# Changing a nanobody against a family I36 peptidase inhibitor

The target was a protein of peptidase inhibitor family I36, possibly a single domain of it.

Target sequence: MFIPRTKIRGAATAAAMAATLIGLGAGTAGAADWPPLQEGGYLYAGSNGSGTVTAVDLDDLGTCHTPSRASLSIQIVSGSRSVVVYSGAGCTGASWASGSLAQSNLPWAALSYRVVPA

Starting nanobody: QVQLVETGGGLVQAGGSLRLSCVASGGISSIQSMGWFRQAPGKERDFVAGIIFSNGSIYYQDSVKGRFTISRDNAKNTVYLQMNSLKPEDTAVYYCKADLDWSASSPYGGFVWGRGTLVTVSS

Folding the sequences together gives this model.
């Protein structure tokens, strides 16, 4: 549901470059709209940032967390932290690290996570 | 493997503009995002702006929205930060960072920092 800013008609002049290039190419295929990026770490129970959100405490370094729900996607914007997610509870099984800037569906359902320096 | 080189820093008066460039080389197909960070003396390194390569999503720290613009030139493997209306509080070393996809990284992920470029904004 994206928005044309259009009701501005207004005014007028500013339009010069608004050649809004829907420049996001054809990120078409099933491109669901993710929530807007915001500072912090967020694990989502659904794909594409959907479903129940777990807000990650990025200051709690090293502690393993096993939420009651698995996560299928992540958004993270952080200056100094990364989230490592795990396929098993208690930070066991396969692992995947987000880095400090990511928006991704996870390679598998993540049952646990911890925060590490990035 | 991946290496990042920043250029474009320097001294500028308040109200002025600079454009920073970050050129990536090496195993660049593994990069999933690139961003700009800055560290002022005595402070922690802060995120400034970033772009996610898969869909072009961009984030700006609130203090730079409307003044800074991040962009990417895929043909040159370069990410730019256009900094306008600079203020003394923008003075910092600016670093480029690339986050690599999980298939190329250790359990703690993979990322690469550039060496940084100093931006000084005088009043």

Residues are numbered sequentially along each chain, with no antibody numbering scheme. The site combined strands and loops. The target's G99, S100 and L101 offered hydrogen bonding partners, while its L37, V77, A102 and P107 offered nonpolar surface. The nanobody met this site with its three binding loops (CDR1 to CDR3) and its framework residues F37 and F47.

Nothing was measured in a lab: structures were predicted, and every effect was judged from the computed interface. Each mutant was made from the best design so far, called the reference, and compared with it. All changes were in the nanobody.

1. S30N + S57A + Y108R was predicted to bind better and became the reference. Position 30 in CDR1 had no steady contact before or after, and position 57 in CDR2 still only grazed the target's L37 and Q103. In CDR3, arginine at 108 gave up the tyrosine's contact with target V116, while the nanobody's W102 gained one with target A97. These small differences did not reveal which change helped.

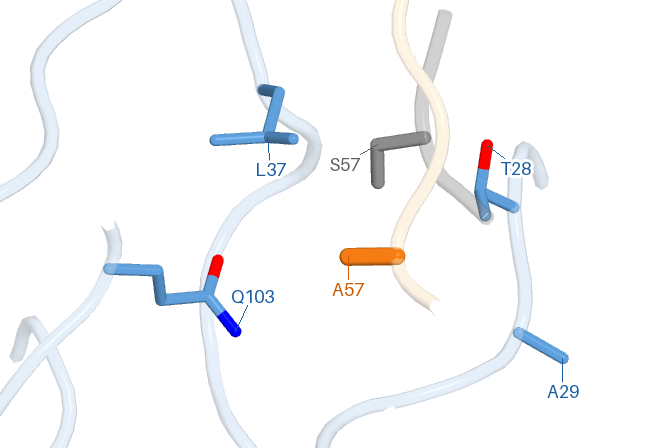
S57A beside target L37 and Q103, with the old side chain in gray, the new one in orange and target residues in blue. In every panel, a dashed line is a polar contact in that particular model; only those that persist from model to model count as bonds in the text.

2. M34I + D101N + W102Y was also more likely to bind, by the model, and was carried forward. The pose shifted. In CDR3, Y102 lay against target W96 and P107, where tryptophan had met W96 and A97, and the now uncharged N101 brushed target W96. In CDR1, I34 stayed at the margin of target L101. The nanobody's I52 lost target L37, but its Q32 reached target A102 and the backbone of Q103, and its N55 hydrogen-bonded to Q103. The gain may have come from this reseating as a whole.

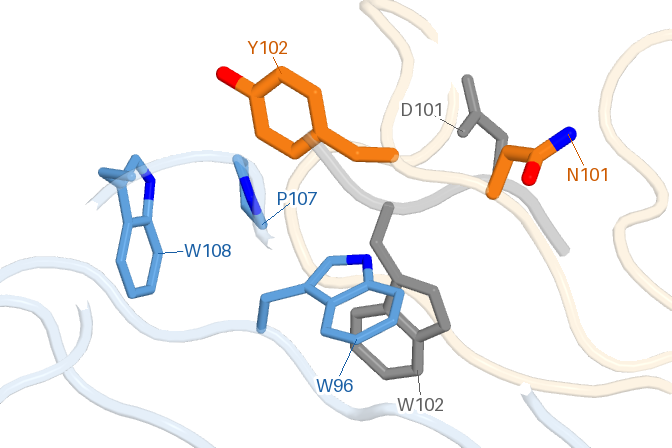
W102Y and D101N near target W96, P107 and W108, with the old binder laid onto the new pose.

3. F111Y left predicted binding about the same and was not kept. Either ring at this CDR3 position rested on target A118. A small nonpolar residue such as alanine offers a hydroxyl group little, which may be why adding one hardly mattered.

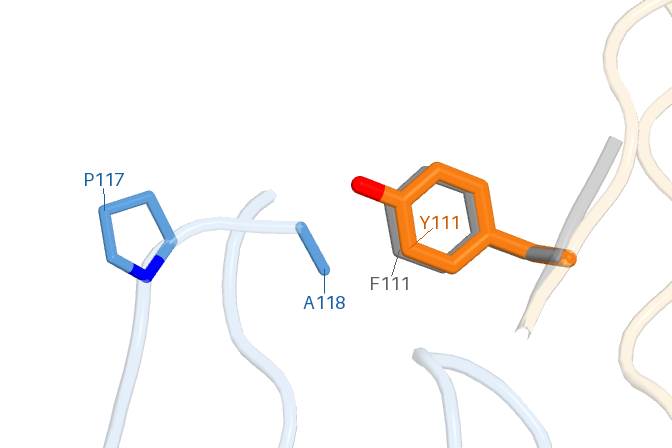
F111Y next to target P117 and A118.

4. Q32Y + Y59H was predicted to bind far worse. In CDR1, Y32 kept the glutamine's contacts with target A102 and Q103. In CDR2, H59 still lay against target L37, Q38 and V77, and even added a hydrogen bond to the L37 backbone. Elsewhere, however, the nanobody's N55 lost its bond to target Q103 and its Y102 left target P107. Either change could have disturbed the wider fit, and the pair was dropped.

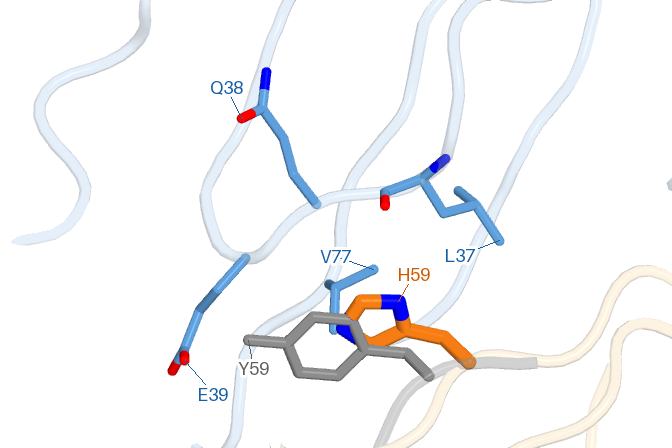
Y59H among target L37, Q38, E39 and V77.

5. With G50M + G109F + G110W, predicted binding fell sharply, so the reference stood. In place of lightly touching glycines, M50 in CDR2 pressed on target V77 and L101, and W110 in CDR3 covered target V84, A97 and V116, while F109 found no steady partner. The pose moved, bringing new CDR3 contacts with target G99 and S100. CDR1 lost out: Q32 came off target A102 and Q103, and S33 no longer rested on target L101. The added bulk probably displaced a better arrangement.

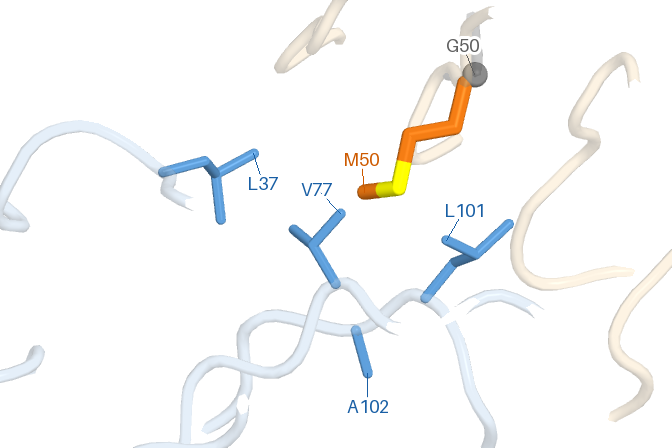
G50M near target L37, V77, L101 and A102, with the old binder laid onto the new pose.

6. Q32N was predicted to boost binding and became the reference. Asparagine has the same amide group as glutamine on a chain one carbon shorter. It kept both the contact with target A102 and the hydrogen bond to the Q103 backbone, and the nanobody's I52 regained target L37. The shorter reach may have let CDR1 and CDR2 settle against the target together.

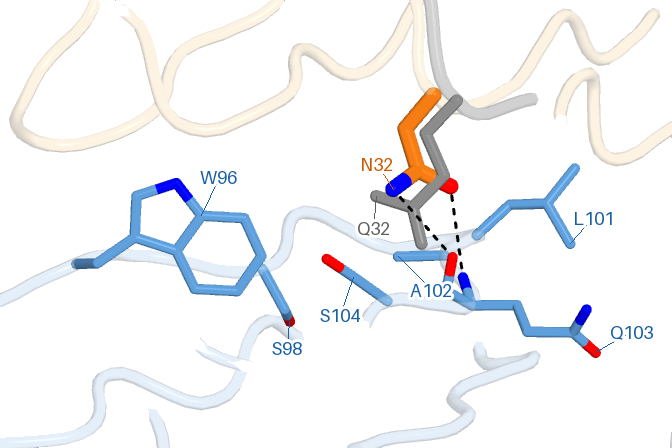
Q32N beside target L101, A102, Q103 and S104.

7. D99T + F111Y was much less likely to bind, by the model, and was set aside. The CDR3 aspartate had lain against target G99 and hydrogen-bonded to S100 and to the backbone of S100 and L101. Threonine held on to L101 alone, while Y111 rested on target A118. Since F111Y had been neutral on an earlier reference, D99T was the likelier cause. A carboxylate can accept hydrogen bonds from several directions, which a lone hydroxyl cannot match.

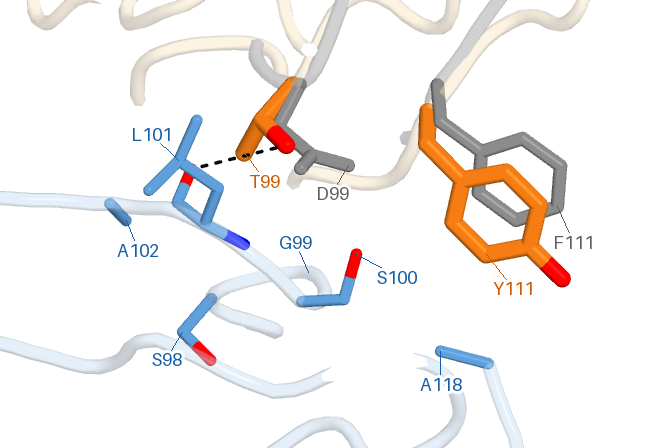
D99T and F111Y with target G99, S100, L101 and A118.

8. G50S + R108V was predicted to diminish binding greatly and was discarded. In the reference, the nanobody's G50 sat lightly against target L101, and the backbone of its R108 hydrogen-bonded to the backbone of target A97. The model could not place the mutant with confidence, so there were no new contacts to interpret. Crowding at 50 or an awkward branched residue at 108 were both possible explanations.

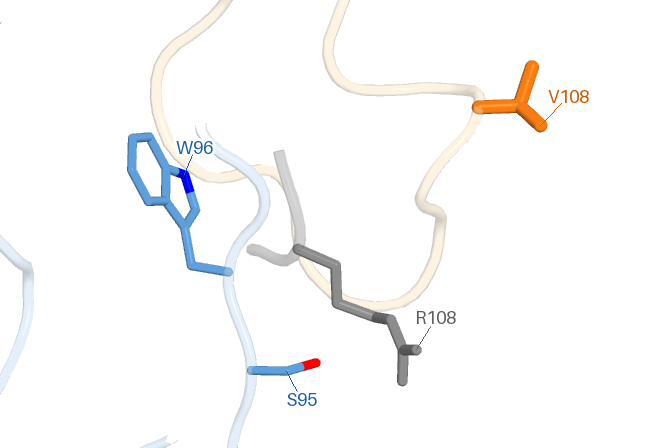
R108V near target S95 and W96, with the mutant laid onto the earlier design's pose.

9. I58R made no real difference to predicted binding, and the reference stayed. Both residues at this CDR2 position only skimmed target L37. Trading a nonpolar side chain for a long charged one to so little effect suggested that it was largely outside the interface.

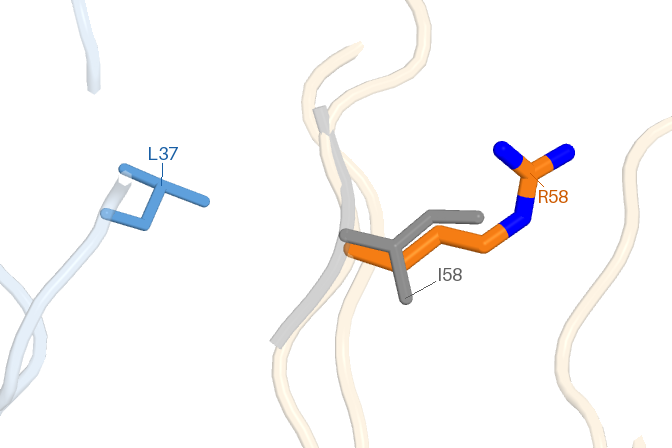
I58R near target L37.

10. S33Y was predicted to bind much worse and was not kept. The CDR1 serine had nestled against target L101 and hydrogen-bonded to its backbone. With tyrosine, no reliable pose emerged. Both residues carry a hydroxyl, but tyrosine holds it beyond a large ring, probably too bulky for such a close approach.

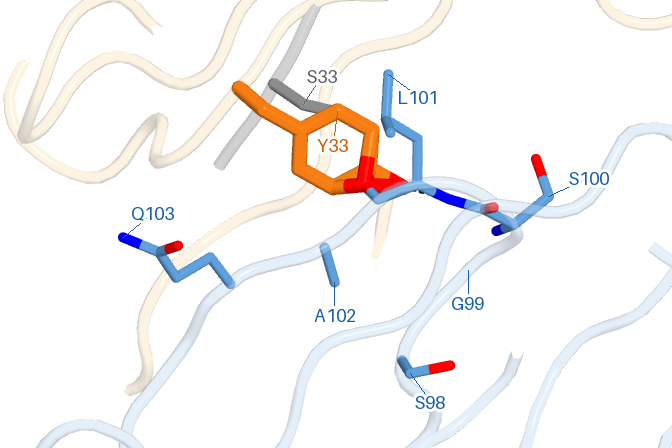
S33Y with target S100, L101, A102 and Q103.

11. For R108S, predicted binding was essentially unchanged, so arginine stayed. Serine made the same backbone hydrogen bond to target A97. Because that bond used main-chain atoms on both sides, the arginine's length and charge were apparently dispensable.

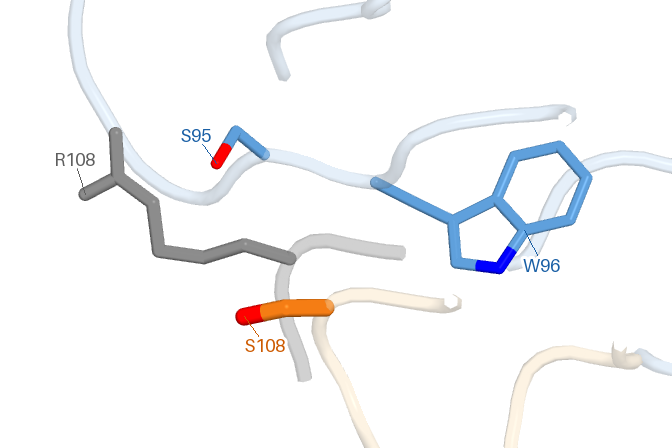
R108S beside target S95 and W96.

12. D99R + R108P + G110N, all in CDR3, was far less likely to bind, by the model, and was dropped. R99 traded the aspartate's hold on target G99 to L101 for contacts with W96, A97 and S98. P108, which has no backbone NH, lost the bond to target A97 and only brushed S95, while N110 had no steady partner. In the shifted pose, the nanobody's F37 and F111 found new contacts, but its N32 left target A102 and Q103 and its S33 lost the bond to target L101. Any of the changes could have contributed.

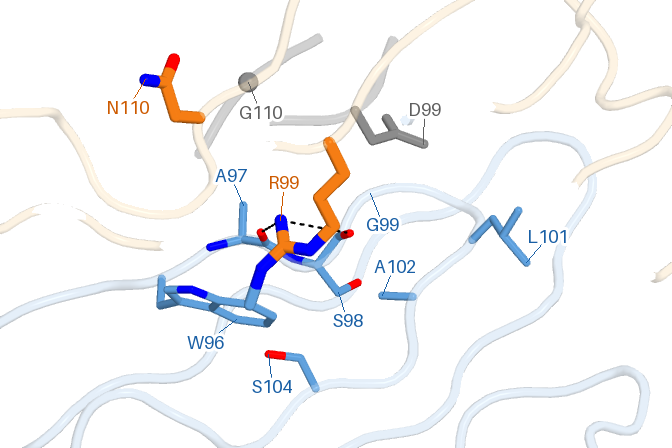
D99R and G110N with target W96, A97, S98, G99 and L101.

13. G110R was predicted to bind worse, leaving the reference in place. The glycine had lightly touched target A97, whereas arginine made no steady contact, and the nanobody's nearby R108 lost its backbone bond to A97. Glycine permits backbone angles that other residues resist, so it may have helped CDR3 take the shape that bond required.

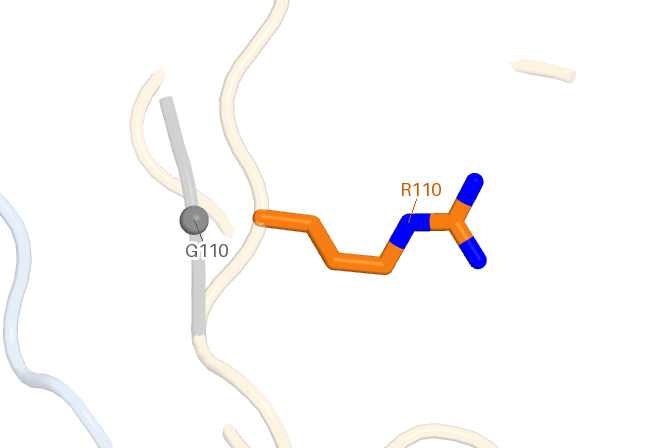
G110R, with no target residue close enough to be drawn.

14. I34S + N55Y brought a large drop in predicted binding and was not carried forward. S34, like isoleucine, made only slight contact with target L101. Y55 exchanged the asparagine's hydrogen bond to target Q103 for packing against W34 and Q103. The pose shifted, pulling the nanobody's N32 off target A102 and Q103 and breaking the bond between its R108 and target A97. The larger ring may have forced the move, or serine may have weakened the support beneath CDR1.

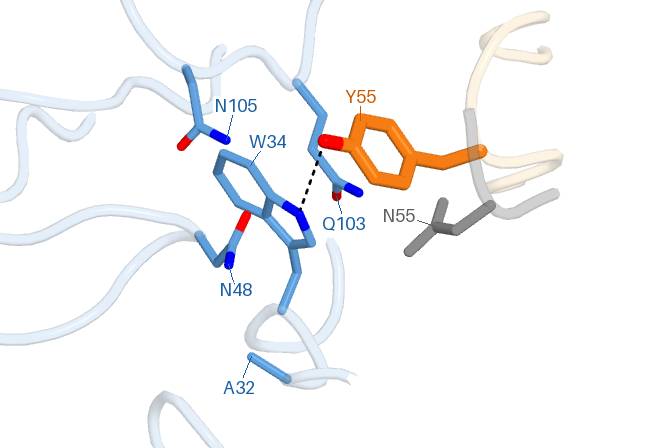
N55Y near target W34, Q103 and N105.

15. G56D + F111M was predicted to bind better and became the reference. Position 56 in CDR2 had no steady contact as either residue. M111 settled against target A118, which phenylalanine had only grazed in the preceding reference. Flexible methionine may have suited that small nonpolar surface, but tyrosine had also reached it without a gain, and an indirect effect of D56 could not be excluded.

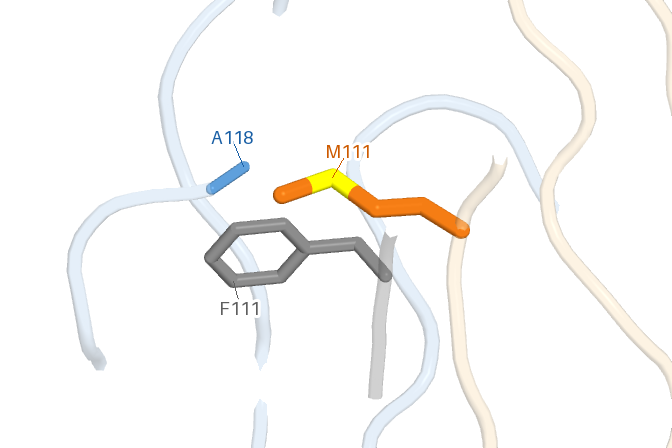
F111M beside target A118.

Mutant 15 was the best design overall, carrying S30N + Q32N + M34I + G56D + S57A + D101N + W102Y + Y108R + F111M. It was predicted to bind far better than the start, and its modelled interface was confident.

Final nanobody: QVQLVETGGGLVQAGGSLRLSCVASGGISNINSIGWFRQAPGKERDFVAGIIFSNDAIYYQDSVKGRFTISRDNAKNTVYLQMNSLKPEDTAVYYCKADLNYSASSPRGGMVWGRGTLVTVSS

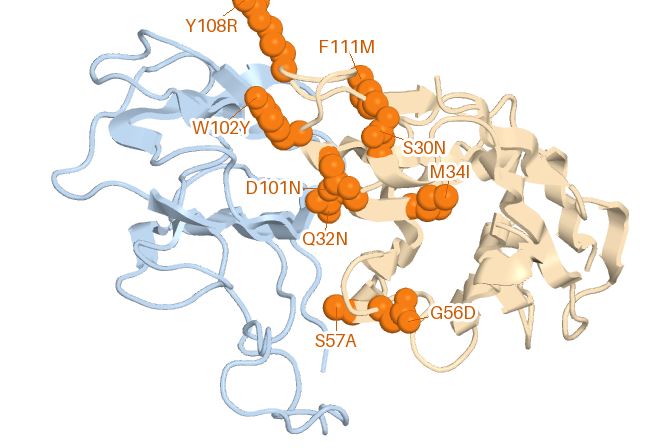
The whole final complex, with the target in pale blue, the binder in pale orange and side chains that differ from the start as orange spheres.

The predictions favored a nanobody that read the target's G99 to Q103 stretch with compact polar side chains. These were a short amide at nanobody position 32 for the Q103 backbone, serine at 33 for the L101 backbone, and aspartate at 99 for the S100 and L101 backbone. The nanobody's N55 and K97 added bonds to target Q103 and S100, respectively. Positions 32 and 33 had the most direct evidence, since each was changed alone.

Around this center, the favored design placed nonpolar and aromatic side chains. Its F37 and F47 covered target G79, its F47 and Y59 met target V77, and its I52 spanned target L37 and L101 to Q103. Farther along, its Y102 lay on target W96 and P107, and its M111 on target A118. Nanobody position 58 tolerated arginine, and 108 accepted arginine or serine with its backbone bond to target A97 intact.

The predictions argued against bulk at nanobody position 33 and against replacing its G110. They also disfavored replacing its D99 or G50, although those changes were only tried in combinations. Above all, they favored keeping the hydrogen bonds along target S100 to Q103 over gaining extra packing elsewhere.